# Side-chain replacements in a minibinder against a Sphingomonas PRC-barrel protein

The binder covered a patch of strands and connecting loops on a PRC-barrel domain-containing protein from Sphingomonas. This surface mixed nonpolar methionine and isoleucine side chains with hydroxyl groups and charged residues.

Target sequence: MSFRTVMLLAAAATLSPSLGQAQETTSPTPAAVPKKGFALKDRDGKKIGTVDMVSASGVVTFIRDMRIYRVPLATVSTNGRTSTTSLSWAEIRN

Starting binder, a helical minibinder of 87 residues: SREENEANAERVIEPVREAYPGEGEDYLPEVAEIIRKALSRLPTARQKKRVLHAALRIIHKYIMKGVPDPVPQIAREIGRAVEEELA

Structure prediction before any mutation:
């Protein structure tokens, strides 16, 4: 009755845990990216505008006071529906 | 007045030209006239200001998308903004 020892071979199949649970590599948390309509804050936490567009060339735009402003996408981090640039409003409006 | 509305329409066009030099020049003068006419339908300065801000966003959108002749679309969207102010 050692043929139930065959279940040890099944354990070896478990060792190659291509099984979804062991191979459930949780995908990396999707990178949050700025989107149109998200609140945009400067580094001091001041809301400076609302994201208008994100260009393929890596620029986030917003419009205020009848002017178009740009911040580099690399300076922007996003959490939920809020994006924050590492620049201050003073630096951006220059 | 017509002159004030014309000047305010140019104040919308100027930021676009500054941000995107040479873009949309084949239709921006026509858009300025659309804006001037839209402003003439609005009785208050506050309504005019809101429509001017909307117009800038609308123009910026079509410039960024690279739409080659967006005048009908811009006119419709600006017209919608006016209707919402008058509702």
């Amino acid at each position: 009755m050692s043929f139930r020892t065959v279940m040890l071979l099944a354990a070896a199949a478990t060792l190659s845990p291509s099984l979804g649970q062991a191979q459930e590599t949780t995908s990396p948390t999707p990178a949050a990216v700025p989107k149109k309509g998200f609140a945009l804050k400067d580094r001091d936490g001041k809301k400076i505008g609302t994201v208008d567009m994100v260009s393929a060339s890596g620029v986030v735009t917003f419009i205020r006071d009848m002017r178009i402003y740009r911040v580099p996408l690399a300076t922007v981090s996003t959490n939920g529906r809020t994006s924050t640039t590492s620049l201050s409003w003073a630096e951006i409006r220059n | 007045s017509r002159e004030e509305n014309e000047a305010n329409a140019e104040r919308v066009i100027e930021p676009v030209r500054e941000a995107y030099p040479g873009e949309g020049e084949d239709y921006l003068p026509e858009v300025a006239e659309i804006i001037r006419k839209a402003l003439s339908r609005l009785p208050t300065a506050r309504q005019k200001k809101r429509v001017l801000h909307a117009a800038l966003r609308i123009i910026h959108k079509y410039i960024m998308k690279g739409v080659p002749d967006p005048v009908p679309q811009i006119a419709r969207e600006i017209g919608r903004a006016v209707e919402e102010e008058l509702a």

All structures were computer models, and every effect on binding was predicted from those modelled interfaces rather than measured. Each design was built on, and compared with, the best one so far, called the baseline.

## Helix 1 and the target's Met66 loop

The first design changed binder Asn5 to Asp, near the start of helix 1, and predicted binding was essentially unchanged. Neither side chain made steady contact with the target, so the added charge had no evident partner there. Asn5 stayed.

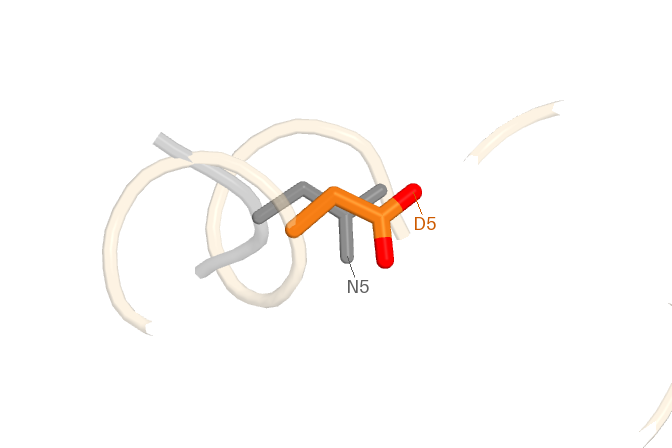
Asn5 to Asp, with no target residue near enough to draw; close-ups show the old side chain in gray, the new in orange and target residues in blue. Dashes in these pictures mark polar contacts in a single prediction; the text goes by what most predictions agree on, which may be fewer bonds.

Changing Pro15 to Phe in helix 1 together with His53 to Arg in helix 3 was disfavored by the calculation. Both original binder residues had rested against target Met66, but the new design had no reliable placement. An aromatic ring or a long, charged chain may have fitted poorly around the methionine, though the two effects could not be separated. Neither was kept.

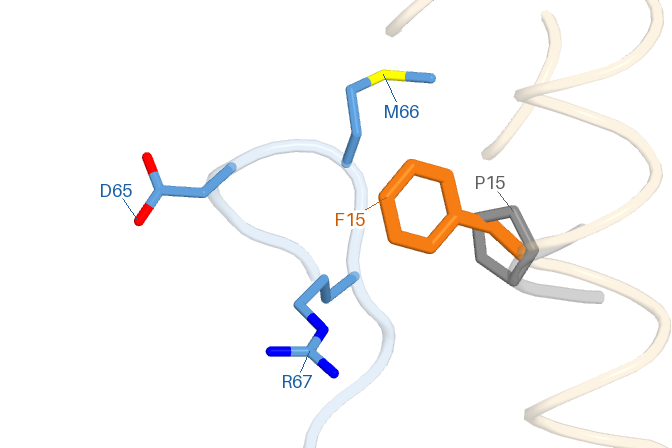
Pro15 to Phe, overlaid on the earlier design's pose, with target Asp65, Met66 and Arg67.

Binder His53 to Met, made alone, ranked about level with the baseline. Methionine lay against target Met66 as histidine had, suggesting that this contact needed no imidazole ring. His53 was retained.

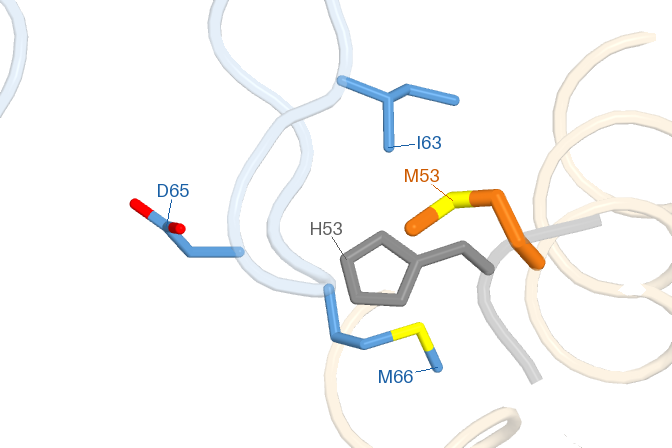
His53 to Met, with target Ile63, Asp65 and Met66.

## Helix 3 and the target's strands

With Met64 to Glu in the binder's helix 3, predicted binding improved greatly. Glutamate preserved methionine's packing against target Met53 and Ser55 and added a hydrogen bond to Ser55. Its carbon stem could apparently fill a similar space while its carboxylate engaged the hydroxyl.

Elsewhere, binder Tyr20 gained contact with target Ile68, and binder His60 and Lys65 with target Met53, while binder Val12 lost contact with target Met66. The benefit may therefore have involved a wider adjustment of the interface. This design became the baseline.

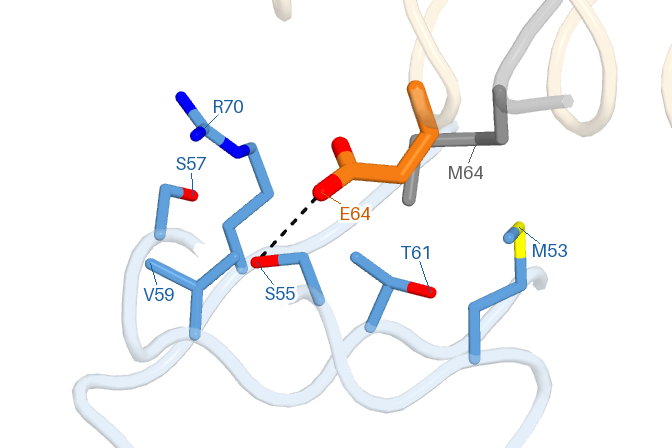
Met64 to Glu, with target Met53, Ser55, Ser57, Val59, Thr61 and Arg70.

Ala55 to Val, also in the binder's helix 3, made no appreciable difference to the ranking. Neither residue touched the target consistently, so the extra methyl groups apparently covered nothing useful. The baseline stood.

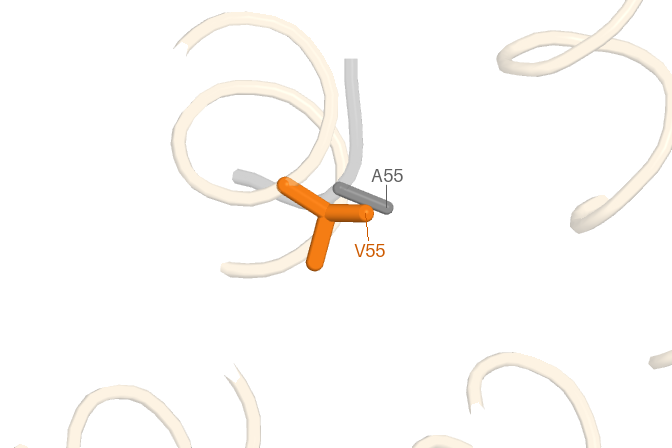
Ala55 to Val, with no target residue near enough to draw.

A design combining Leu56 to Val and Lys65 to Phe in the same helix ranked far lower. Binder Leu56 had packed against target Met66 and Ile68, and binder Lys65 against target Met53; afterwards the docking was uncertain. Valine is shorter and less suited to helices than leucine, while phenylalanine is bulkier and stiffer than lysine. Either might have been responsible, and both were dropped.

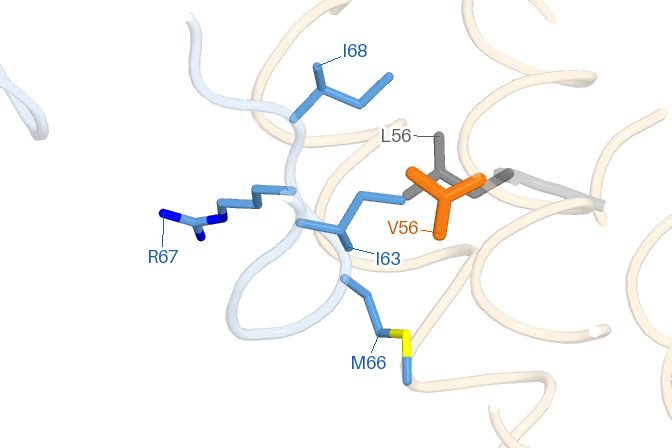
Leu56 to Val, with target Ile63, Met66, Arg67 and Ile68.

## Around the target's Ile68, Arg70 and Thr61

Tyr20 to Gln, in the binder loop after helix 1, sharply reduced predicted binding. Tyrosine had lain against target Ile68 and Arg70, whereas the glutamine design found no dependable position. A broad ring can cover both an aliphatic side chain and an arginine, which a flexible amide probably could not reproduce. Tyr20 stayed.

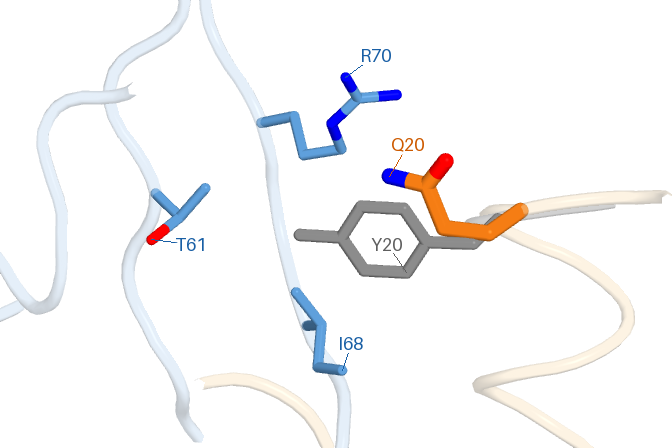
Tyr20 to Gln, overlaid on the earlier design's pose, with target Thr61, Ile68 and Arg70.

The calculation strongly disfavored binder Glu64 to Asn. Glutamate had contacted target Met53 and hydrogen-bonded to Ser55, but with asparagine the complex was poorly defined. Asparagine can form hydrogen bonds, yet it is shorter and uncharged. Since neutral methionine had also supported an interface, lost reach plausibly mattered alongside lost charge. Glu64 remained.

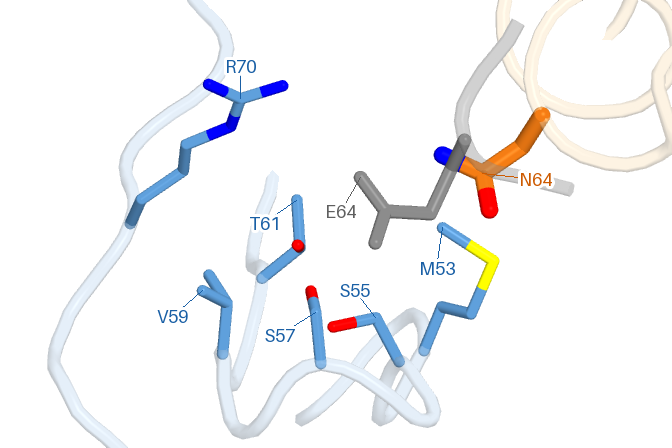
Glu64 to Asn, with target Met53, Ser55, Ser57, Val59, Thr61 and Arg70.

Replacing Ala19 with Met, at the end of the binder's helix 1, lowered the ranking steeply. Alanine's methyl group had sat against target Ile68, and no convincing arrangement emerged with methionine. The helix probably approached too closely to admit a long side chain, so alanine was kept.

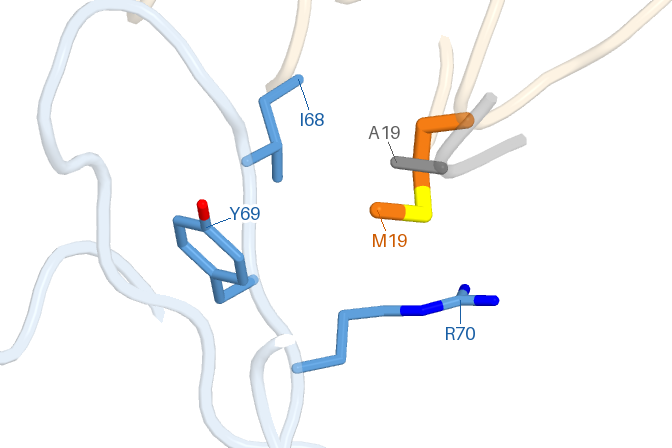
Ala19 to Met, with target Ile68, Tyr69 and Arg70.

Leu52 to Thr with His60 to Lys, both in the binder's helix 3, left predicted binding much reduced. Leu52 had only grazed target Met66. His60 had hydrogen-bonded to target Asp52 and Thr61 while packing against them and Met53, Ile63 and Ile68. The new design could not be placed reliably. Lysine might pair with an aspartate, but it lacks histidine's flat ring and ability to accept hydrogen bonds. That loss was a plausible cause, although the threonine could also have contributed. Both were discarded.

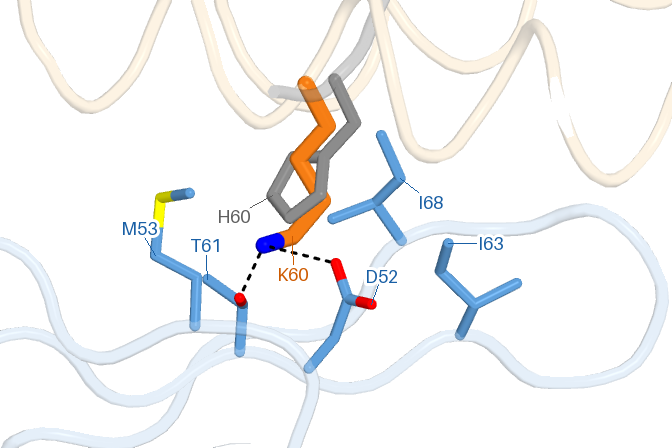
His60 to Lys, with target Asp52, Met53, Thr61, Ile63 and Ile68.

Binder Tyr20 to Leu ranked far below the baseline. The tyrosine's packing on target Ile68 and Arg70 gave way to an uncertain docking, suggesting that a nonpolar side chain alone was insufficient. Leucine was not adopted.

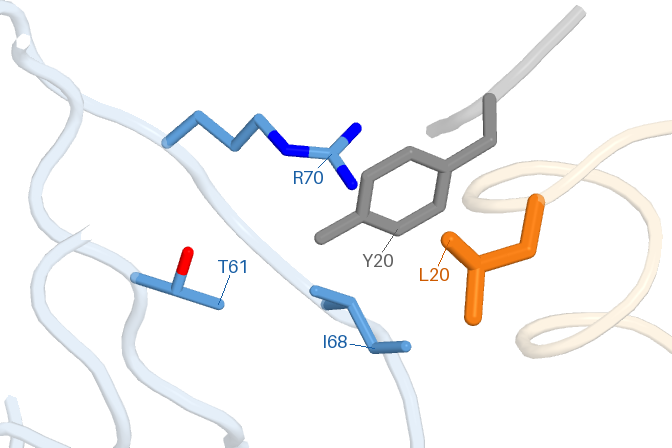
Tyr20 to Leu, with target Thr61, Ile68 and Arg70.

Binder Tyr20 to Phe was heavily disfavored by the calculation. The ring that had met target Ile68 and Arg70 remained, yet no dependable complex formed in the models. Together with the glutamine and leucine results, this suggested that the hydroxyl-bearing ring mattered as a whole. The contacts showed no hydrogen bond to the target that would explain the hydroxyl's role. Tyrosine was retained.

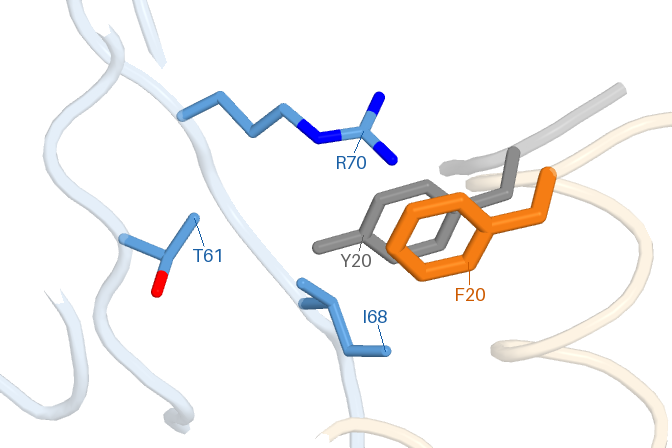
Tyr20 to Phe, with target Thr61, Ile68 and Arg70.

## The interface rim and outlying positions

Predicted binding fell sharply with Leu52 to Phe in the binder's helix 3. Leucine had merely brushed target Met66, so that contact hardly explained why the new design lacked a clear placement. Leucine may instead have supported the binder's own packing, which would also fit the earlier design containing Thr52. It stayed.

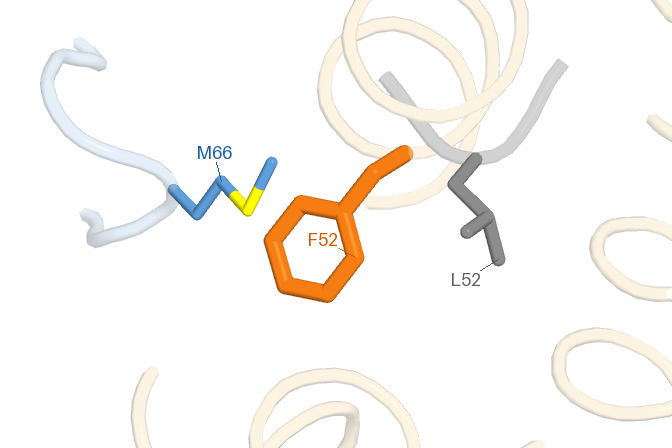
Leu52 to Phe, with target Met66.

Asn8 to Glu, in the binder's helix 1, was favored by the calculation. Neither residue held a steady target contact, so the contacts offered no explanation. Glutamate generally suits helices better than asparagine and may have steadied this one. The design became the baseline.

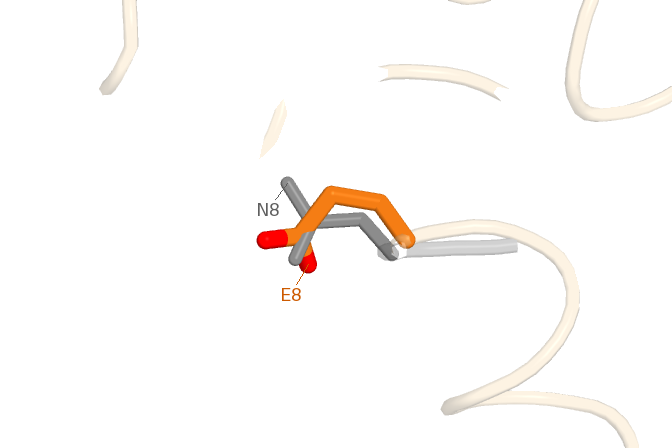
Asn8 to Glu, with no target residue near enough to draw.

Pro15 to Val, in the same helix, ranked much lower. Proline had nestled against target Met66, while the valine design had no well-defined position. With both this design and the one containing Phe15 disfavored, proline's compact ring or its effect on helix shape seemed important. Pro15 was kept.

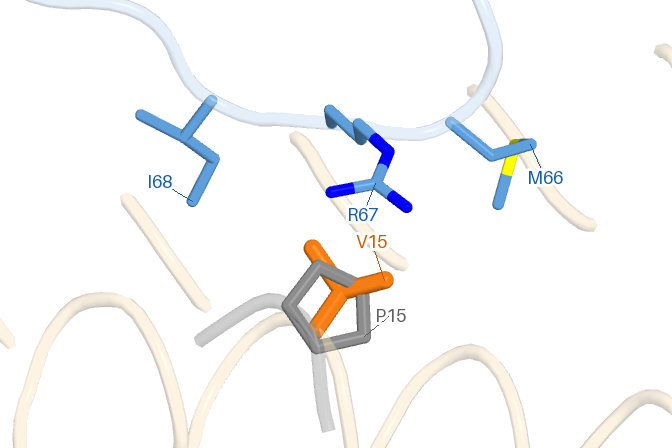
Pro15 to Val, with target Met66, Arg67 and Ile68.

Predicted binding improved when Asp26 to His, in a binder loop, was paired with Lys65 to Glu in helix 3. Position 26 had no steady target contact before or after, and Glu65 only skimmed target Met53, where lysine had packed. Binder Glu64 gained contact with target Thr61, while binder His60 lost its hydrogen bond to target Asp52. These shifts did not clearly explain the gain, and neither replacement could be credited alone. Both were carried forward.

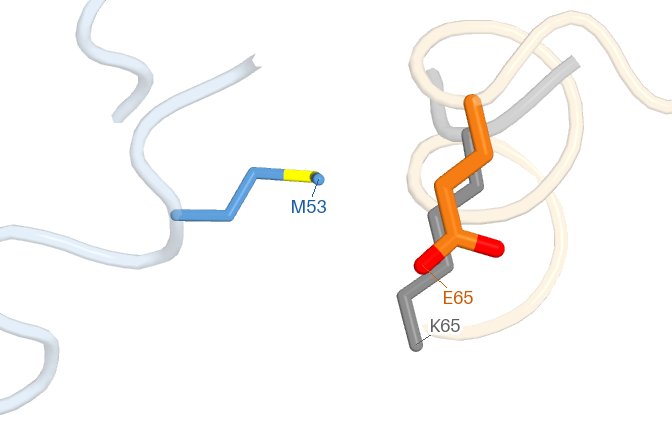
Lys65 to Glu, with target Met53.

## The whole interface

That last design was the best overall and ranked far above the start, with a confidently predicted interface. It carried Asn8 to Glu, Asp26 to His, Met64 to Glu and Lys65 to Glu.

Final binder sequence: SREENEAEAERVIEPVREAYPGEGEHYLPEVAEIIRKALSRLPTARQKKRVLHAALRIIHKYIEEGVPDPVPQIAREIGRAVEEELA

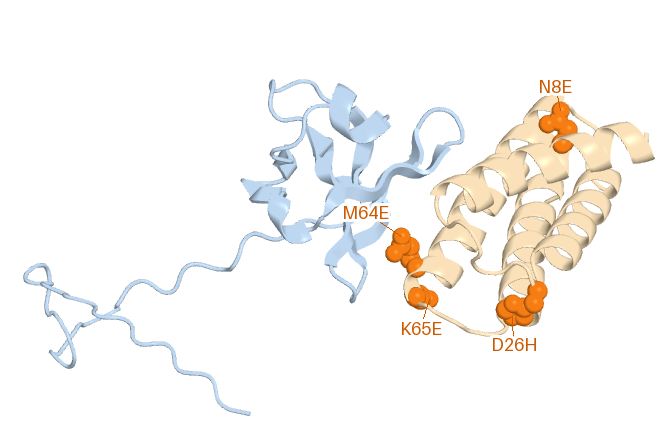
The final complex, with the target in pale blue, the binder in pale orange and side chains differing from the start as orange spheres.

The predictions favored close-fitting coverage of the target's nonpolar Ile63, Met66 and Ile68. In the final model, binder Leu56 spanned these residues, compact Pro15 met Met66, and small Ala19 sat against Ile68. Binder position 53 accepted histidine or methionine beside Met66, and binder Arg57 lay against Ile63.

Around this patch, the predictions favored side chains combining packing with polar character. Binder Tyr20 covered target Ile68 and Arg70, and binder His60 packed across the strands with a hydrogen bond to target Thr61. Glutamate at binder position 64 gave the largest predicted gain; in the final model it packed on target Met53, Ser55 and Thr61 and formed a salt bridge with Arg70. Binder Glu18 also paired with target Arg67, though that position was never varied.

The calculations argued against extra bulk at binder positions 19 and 52, valine at 15, a short amide at 64, and glutamine, leucine or even phenylalanine at 20. Replacements of Leu56 and His60 were disfavored only in combinations, making the case for keeping them less direct. Overall, the predictions favored preserving the snug nonpolar contacts and the tyrosine, with a long acidic side chain reaching toward the target's Ser55 and Arg70.